# Editing an antibody Fv against a DUF2849 protein

A glutamine at the start of a helix is the focal point of this site, held by both chains of the starting antibody. The target is a DUF2849 domain-containing protein from Alphaproteobacteria. All structures and effects described here are computed, and none has been confirmed by experiment.

Target: MPNTAITANRLLDGFVIYLTAEGGWSEHLADAAVATTKERETELLAIAERVAKAGTVIGPYTFKVDAADGRAVPLGQRETLRTLGPSVRTDLGYQAATL

Starting Fv: VH: QVQLPESGPRLVKPSETLSLTCSVSGESITAGIKLWTWIRQHPGKGLEWIGNIFYKGYIFYSPSLKTRLTISIDTSKNQFYLRLNSATAADTAVYYCARAGPILSPNGEPVLLMAVWGQGTTVTVSS VL: DIVMTQSPLSLPVTPGEPASISCRSSQSLLDSFVGNYLDWYLQKPGQSPQLLIYLVSNRASGVPDRFSGSGSGTYFTLKISRVEAEDVGVYYCMQSLQYPYTFGQGTKVEIK

Modelled complex:
């Protein structure tokens, strides 16, 4: 099973955030809790969903990471983009302009 | 207009390091979110994605090459590099650099597309 | 790794006639937020690959409307409604859903 972490968006400002091992949230993937088992992943997602129900974060979900080098990096393209910018889409409207 | 000429030795001896440079012109390598990418194509064969780098240090290597591969970037020279240690004949290929740059999907989600490629440089690994 | 399998690998065509290339992935390329991360490239003889279609069905800048793409999940198709001489080359599908990004084997389109 691939390793996973949990991401969401903060309601107040829309920033991309990651669930930490301490049960808080960080804007930095380096602080994210990494689940190496399905049981841990389920536990972390349950924490994130309770916080979402309370209305402080939006849309928590799990995503795959490669952690073999001691630092988690996303395997997926979308999650890579989310880690490379803040919660605000830096390419918004103007430019994806390569089109 | 962004251009990505590749350069480096065309002949590499077995066991030596294959080293290539991609020179980026037409934009700064630090301008926004782009993944600067290496791809290769073996003689008479298809394309193989090798790895990429973001100027702030985010890197991903193809698992098949990871133990021999280093991709690096020099923002002051506006260049990024490929080093492949312990070269063998199996590393003979045309090497391309490419810019994976952002666009918006129809859903408004950002995606990265390799819409800009270098012209390619042939490297032969032979004694 | 996601394996991309193209069919056919060689496609001789007569100018003016349609052509169709299929691409199958070993796992779904669908992302619930973005859609399917499936792109098509064309490599004309002696040239670098060029992006042709992205996210299944969106033509890249400057690509004629005779090129169209369709599909979802694990099965995708590139169609050329009327092949022209300039369309010869090798066509590749590529998934960019997750690392490592992988290409199909290529389909060589040539005039018969």
């Amino acid at each position: 099973m691939p390793n996973t972490a949990i991401t969401a968006n903060r309601l107040l400002d829309g920033f991309v955030i990651y669930l930490t091992a301490e049960g808080g949230w960080s804007e930095h993937l380096a602080d994210a809790a990494v689940a190496t088992t399905k049981e841990r992943e389920t536990e972390l997602l349950a924490i994130a969903e309770r916080v979402a129900k309370a209305g402080t974060v939006i849309g928590p979900y799990t995503f795959k990471v490669d952690a073999a080098d001691g630092r988690a990096v996303p395997l997926g393209q979308r999650e890579t983009l989310r880690t490379l910018g803040p919660s605000v889409r830096t390419d918004l409207g103007y430019q994806a302009a390569t089109l | 207009q962004v251009q990505l000429p590749e350069s480096g030795p065309r002949l590499v001896k077995p066991s030596e390091t294959l080293s290539l440079t991609c020179s980026v012109s037409g934009e700064s390598i630090t301008a926004g979110i782009k993944l600067w990418t290496w791809i290769r194509q073996h003689p008479g064969k298809g394309l193989e994605w090798i790895g990429n780098i973001f100027y702030k240090g985010y890197i991903f290597y193809s698992p098949s090459l990871k133990t021999r591969l280093t991709i690096s970037i020099d923002t002051s020279k506006n260049q990024f590099y490929l080093r492949l240690n312990s070269a063998t004949a199996a590393d003979t290929a045309v090497y391309y650099c490419a810019r994976a740059g952002p666009i918006l999907s129809p859903n408004g989600e950002p995606v990265l597309l390799m819409a800009v490629w270098g012209q390619g440089t042939t490297v032969t690994v032979s004694s | 790794d996601i394996v991309m399998t193209q069919s056919p690998l060689s496609l001789p065509v007569t100018p003016g006639e349609p052509a169709s290339i299929s691409c199958r992935s070993s796992q779904s390329l669908l992302d619930s937020f973005v859609g399917n991360y499936l792109d098509w490239y064309l490599q004309k003889p002696g040239q670098s690959p060029q992006l042709l279609i992205y996210l299944v069905s969106n033509r890249a800048s400057g690509v004629p409307d005779r090129f169209s793409g369709s599909g979802s999940g694990t099965y995708f198709t590139l169609k050329i409604s009327r092949v022209e001489a300039e369309d010869v080359g090798v066509y590749y599908c590529m998934q960019s859903l997750q690392y490592p990004y992988t290409f199909g084997q290529g389909t060589k389109v040539e005039i018969k």

The prefixes H: and L: mark the antibody's heavy and light chains, and unprefixed residues belong to the target. Numbering runs sequentially along each chain.

That glutamine, Q77, hydrogen-bonds with L:S96 and the backbones of L:L97 and H:L112. Beside it, R78 forms a salt bridge with H:E109. Farther along the helix, T80, L81 and L84 meet heavy-chain side chains, while the preceding loop offers V73 and L75.

## Trial 1: L:Q98E

L:Q98, in CDR-L3, only grazes K64, L75 and G76. With L:Q98E in place, predicted binding is about the same as for the starting design, which is kept.

The glutamate forms a salt bridge with K64, but the pose shifts, H:F60 leaves L75, and H:Y58 moves its hydrogen bond from T80 to T83. Gains and losses may cancel.

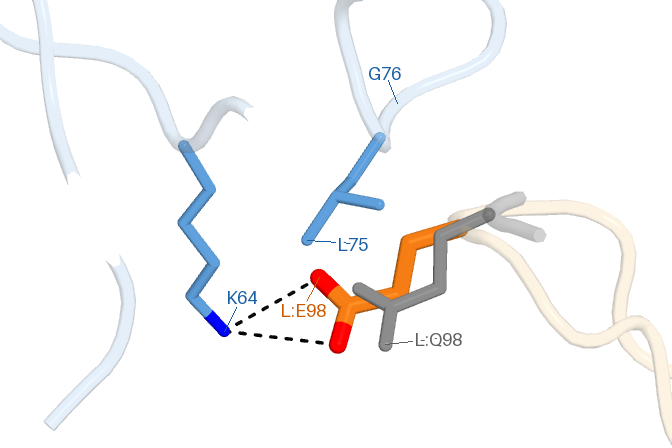
L:Q98E with K64, L75 and G76, showing the old side chain in gray, the new one in orange and target residues in blue. In every panel, a dashed line is a polar contact in that particular model; the text follows the consensus of the predictions, so the two can differ.

## Trial 2: H:K56E

H:K56, in CDR-H2, has no stable contact with the target. In this binder, H:K56E does not alter predicted binding, and it is dropped.

The glutamate finds no partner either. The pose shifts, adding packing on T80 and L81 while losing some on L75, with no apparent net benefit.

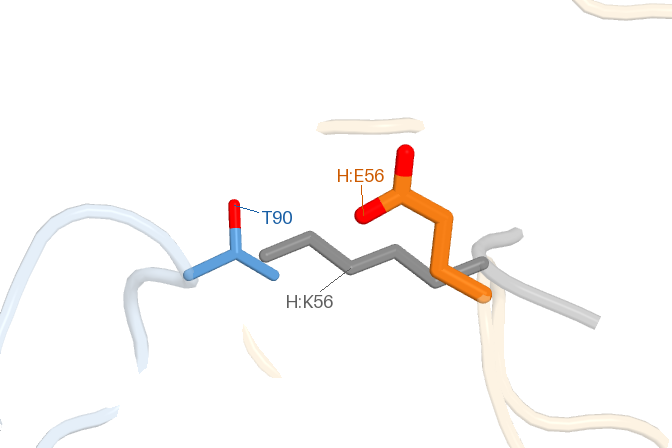
H:K56E with T90, the old binder superimposed on the new pose.

## Trial 3: H:F54H

H:F54, in CDR-H2, packs against L84. Predicted binding strength for the H:F54H variant is higher than for the starting design, making it the best design so far.

Histidine still packs against L84. Elsewhere, H:F60 reaches D66, while H:Y58 loses its hydrogen bond to T80 and L:F33 leaves Y61. A smaller ring may fit more comfortably here, though the contacts do not clearly explain the gain.

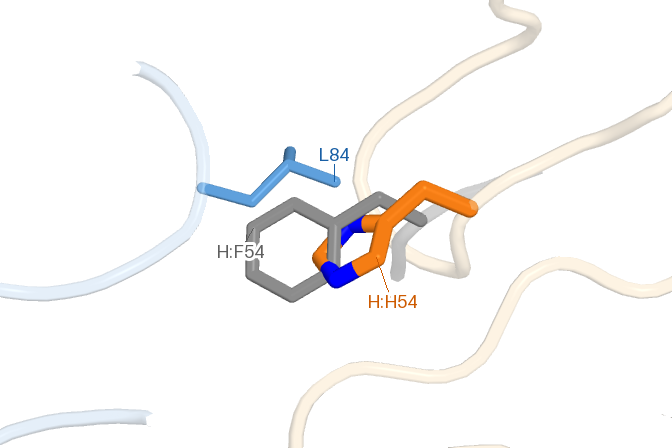
H:F54H with L84.

## Trial 4: H:Y58R + H:L112F + L:F33G + L:Y99F

In the current model, H:Y58 hydrogen-bonds to D69 and R71 and packs against R71. H:L112 touches L81 and bonds to Q77 through its backbone. L:F33 lies against R78, and L:Y99 packs on L75 and shares a backbone hydrogen bond with it. For this combination, predicted binding is far lower, and all four edits are discarded.

The variant has no reliably modelled pose. Glycine removes a packing surface and arginine brings positive charge near R71, but no single edit can be blamed.

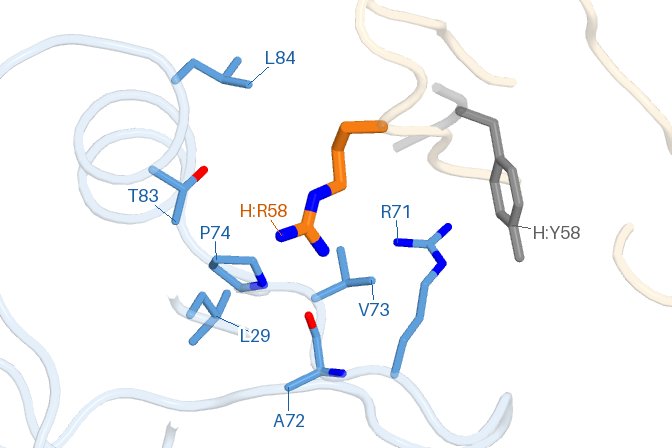
H:Y58R with target residues including R71, V73, P74 and L84, the variant superimposed on the earlier design's pose.

## Trial 5: L:V56T

L:V56, in CDR-L2, makes no lasting target contact. With L:V56T in place, binding is expected to match the best design so far, so valine stays.

Threonine is similar in size and also makes no contact, so its hydroxyl presumably has nothing to offer.

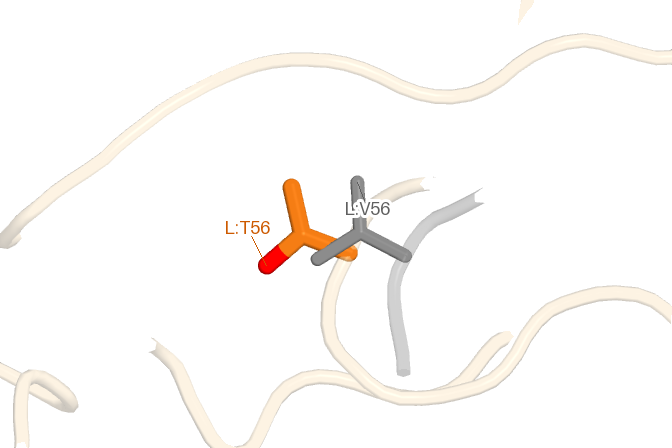
L:V56T, with no target residue near enough to draw.

## Trial 6: H:I59T

H:I59, in CDR-H2, brushes R71, V73, T80 and L84. In this binder, H:I59T reduces predicted binding and is rejected.

Threonine holds no stable contact. The pose shifts, separating H:F60 from D66 and L:Q98 from L75. Despite its light touch, isoleucine may support the loop between H:Y58 and H:F60 in a way that a smaller, polar residue cannot.

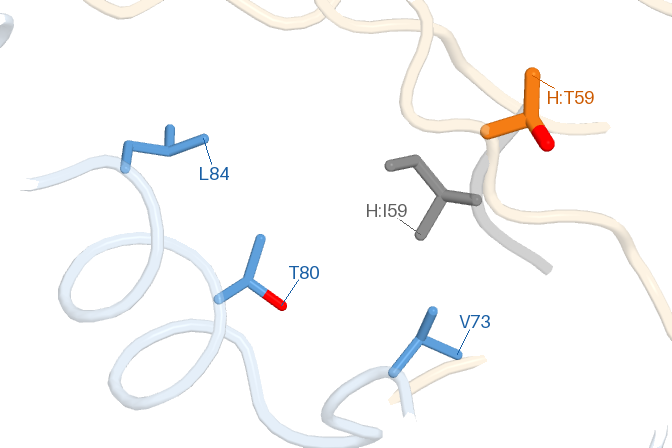
H:I59T with V73, T80 and L84.

## Trial 7: H:Y58L

H:Y58, in CDR-H2, packs against R71 and hydrogen-bonds to it and to D69. Modelled binding strength for the H:Y58L variant is lower than for the best design so far, so tyrosine stays.

Leucine packs against V73 and L84 instead, the hydrogen bonds disappear, and L:Q98 loses L75. Greasy contact alone apparently cannot replace a ring tipped with a hydroxyl.

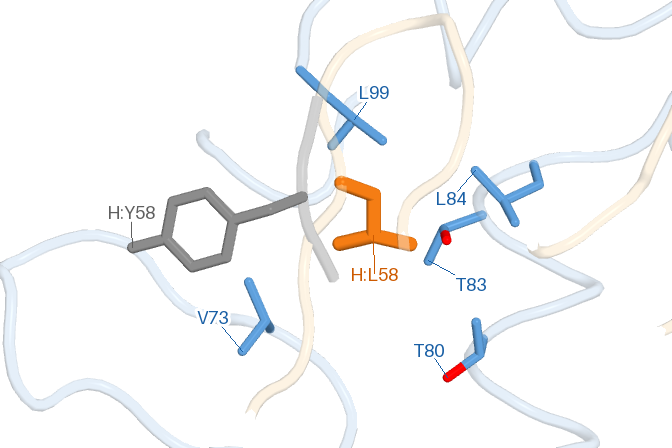
H:Y58L with V73, T80, T83, L84 and L99, the old binder superimposed on the new pose.

## Trial 8: L:F33D + L:Y37S + L:S96T + L:Y101M

L:F33 rests on R78, and the other three surround Q77: L:Y37 packs against it, L:S96 hydrogen-bonds to it and L:Y101 skims it. For this set, computed binding is far lower, and none of the edits is kept.

No dependable pose emerges. Removing three aromatic rings probably dismantles the surface around Q77 and R78, although the individual effects cannot be separated.

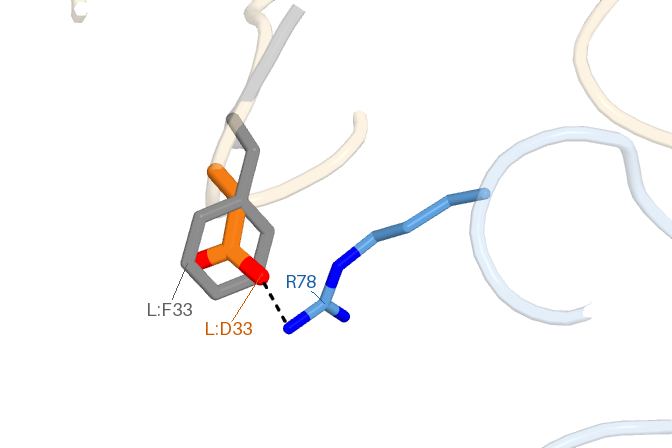
L:F33D with R78.

## Trial 9: L:Y37L

L:Y37, in CDR-L1, packs against Q77. With L:Y37L in place, predicted binding is weaker than for the best design so far, and the edit is dropped.

Leucine hardly reaches Q77. The pose shifts and H:L112 picks up packing there, apparently without compensating. A flat ring probably suits the glutamine's planar amide better than a shorter, branched side chain does.

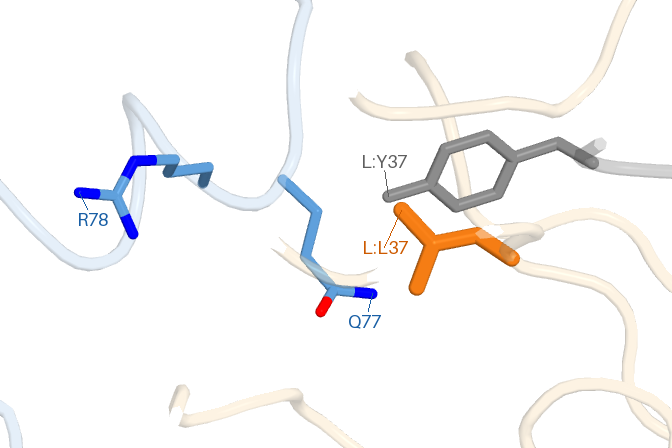
L:Y37L with Q77 and R78.

## Trial 10: L:F33Y

L:F33, in CDR-L1, packs against R78. In this binder, L:F33Y leaves predicted binding about where it was, so phenylalanine remains.

Tyrosine makes the same contact. Aromatic faces pair well with arginine, which suggests that the ring does the work and the hydroxyl adds little.

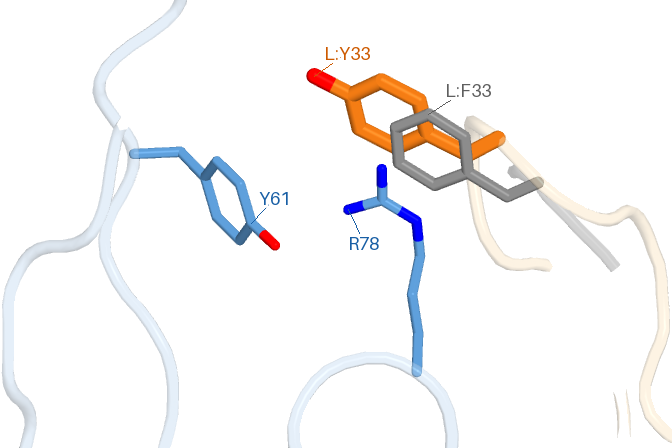
L:F33Y with Y61 and R78.

## Trial 11: H:A31Y

H:A31, in CDR-H1, does not engage the target. Expected binding strength for the H:A31Y variant is level with the best design so far, and it is not adopted.

Even the much larger tyrosine finds no stable contact, probably because the position is too far from the target.

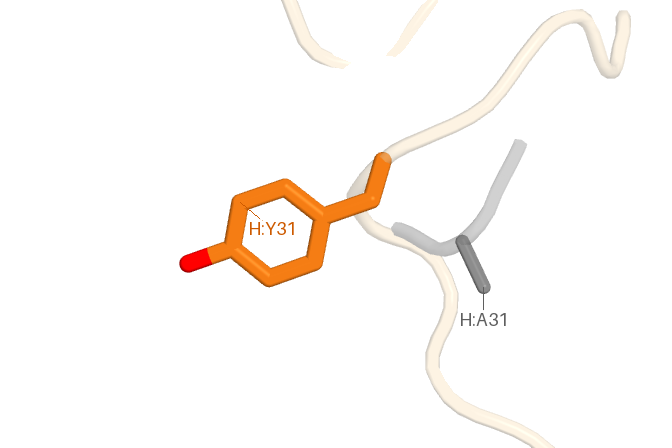
H:A31Y, with no target residue close enough to show.

## Trial 12: H:H54Y

H:H54, introduced in trial 3, packs against L84. For H:H54Y, predicted binding is lower, so histidine stays.

Tyrosine also touches L84, but the pose shifts and L:Q98 loses L75. Histidine has now outperformed both larger rings in the predictions, which suggests that room here is limited.

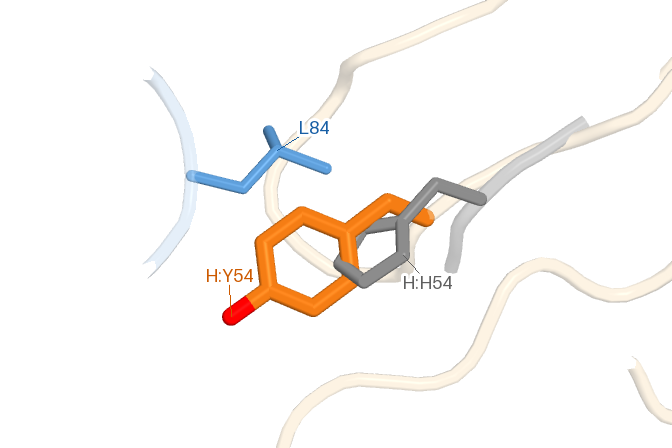
H:H54Y with L84.

## Trial 13: L:S32I + L:Q98E + L:Y99W + L:Y101F

L:S32, in CDR-L1, has no stable contact. In CDR-L3, L:Q98 and L:Y99 pack against L75, L:Y99 also bonds to its backbone, and L:Y101 grazes Q77. With these edits in place, predicted binding is stronger than for the best design so far, and all four are carried forward.

L:W99 retains the L75 contacts and extends to T80, adding packing and a hydrogen bond. L:E98 forms a salt bridge with K64, L:F101 packs against Q77, and L:I32 remains out of contact. H:Y58 gains a hydrogen bond to T83, H:F60 moves onto T80 and H:L112 packs against Q77, while heavy-chain contacts with D66 and L75 are lost.

The tryptophan's reach is a plausible contributor, but no variant isolates it. L:Q98E alone made no clear difference in the starting design.

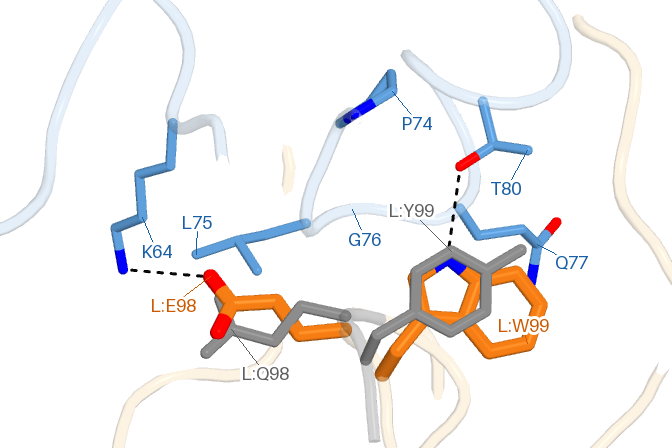
L:Y99W and L:Q98E with K64, P74, L75, G76, Q77 and T80.

## Trial 14: H:N107S

H:N107, in CDR-H3, holds no contact with the target. In this binder, H:N107S has no clear effect on computed binding and is set aside.

Serine makes no contact either, so this exchange of small polar residues probably goes unnoticed by the target.

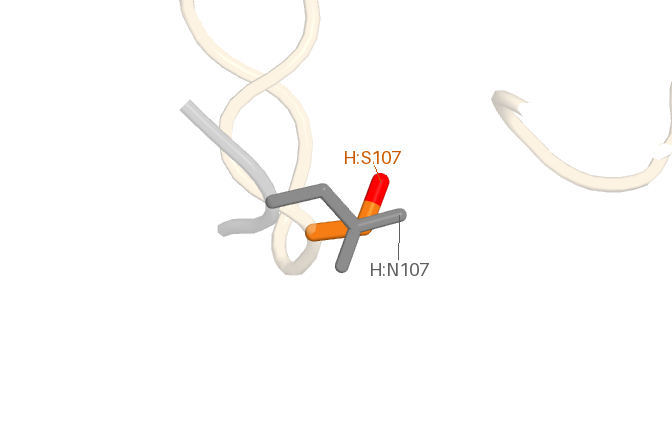
H:N107S, with no target residue within drawing range.

## Trial 15: H:L35F

H:L35, in CDR-H1, lacks a stable target contact. Predicted binding strength for the H:L35F variant is higher than for the best design so far, and the edit is kept.

Phenylalanine packs against T80 and L84, and the pose shifts so that L:W99 also touches Q77. The longer side chain probably fills a gap beside the helix that leucine leaves open.

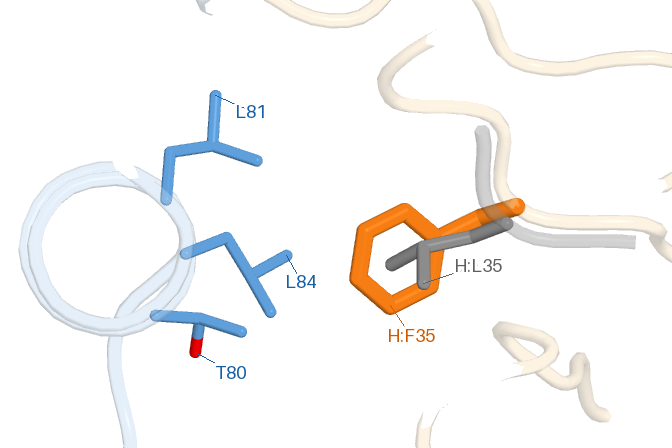
H:L35F with T80, L81 and L84.

## The resulting design

The best design overall carries H:L35F + H:F54H + L:S32I + L:Q98E + L:Y99W + L:Y101F. Its predicted binding is far stronger than that of the starting Fv, and its interface is modelled with confidence.

Final Fv: VH: QVQLPESGPRLVKPSETLSLTCSVSGESITAGIKFWTWIRQHPGKGLEWIGNIHYKGYIFYSPSLKTRLTISIDTSKNQFYLRLNSATAADTAVYYCARAGPILSPNGEPVLLMAVWGQGTTVTVSS VL: DIVMTQSPLSLPVTPGEPASISCRSSQSLLDIFVGNYLDWYLQKPGQSPQLLIYLVSNRASGVPDRFSGSGSGTYFTLKISRVEAEDVGVYYCMQSLEWPFTFGQGTKVEIK

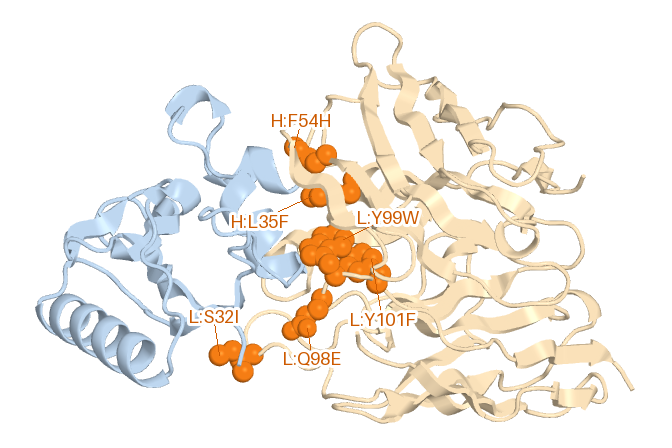
The whole final complex, with the target in pale blue, the binder in pale orange and side chains that differ from the start as orange spheres.

## What this target wants from a binder

The predictions favor enclosing Q77 with both hydrogen bonds and rings. L:S96 and the backbones of L:L97 and H:L112 supply the bonds, while L:Y37, L:W99 and L:F101 supply the packing. R78 takes an aromatic face, either phenylalanine or tyrosine at L:33, and an acidic partner at H:E109.

Along the helix, the models favor well-fitted rings around T80 and L84: phenylalanine at H:35, compact histidine at H:54, and a tyrosine at H:58 that can also hydrogen-bond. H:P110 and H:L112 cover L81, H:F60 covers V73 and T80, and L:W99 links L75 to T80. L:E98 pairs with K64, though that salt bridge shows no predicted benefit on its own.

The predictions argue against replacing H:Y58 or L:Y37 with leucine, enlarging H:H54, swapping H:I59 for threonine, or stripping several interface rings at once. Edits at positions without contacts look worthwhile only when the new side chain reaches the target.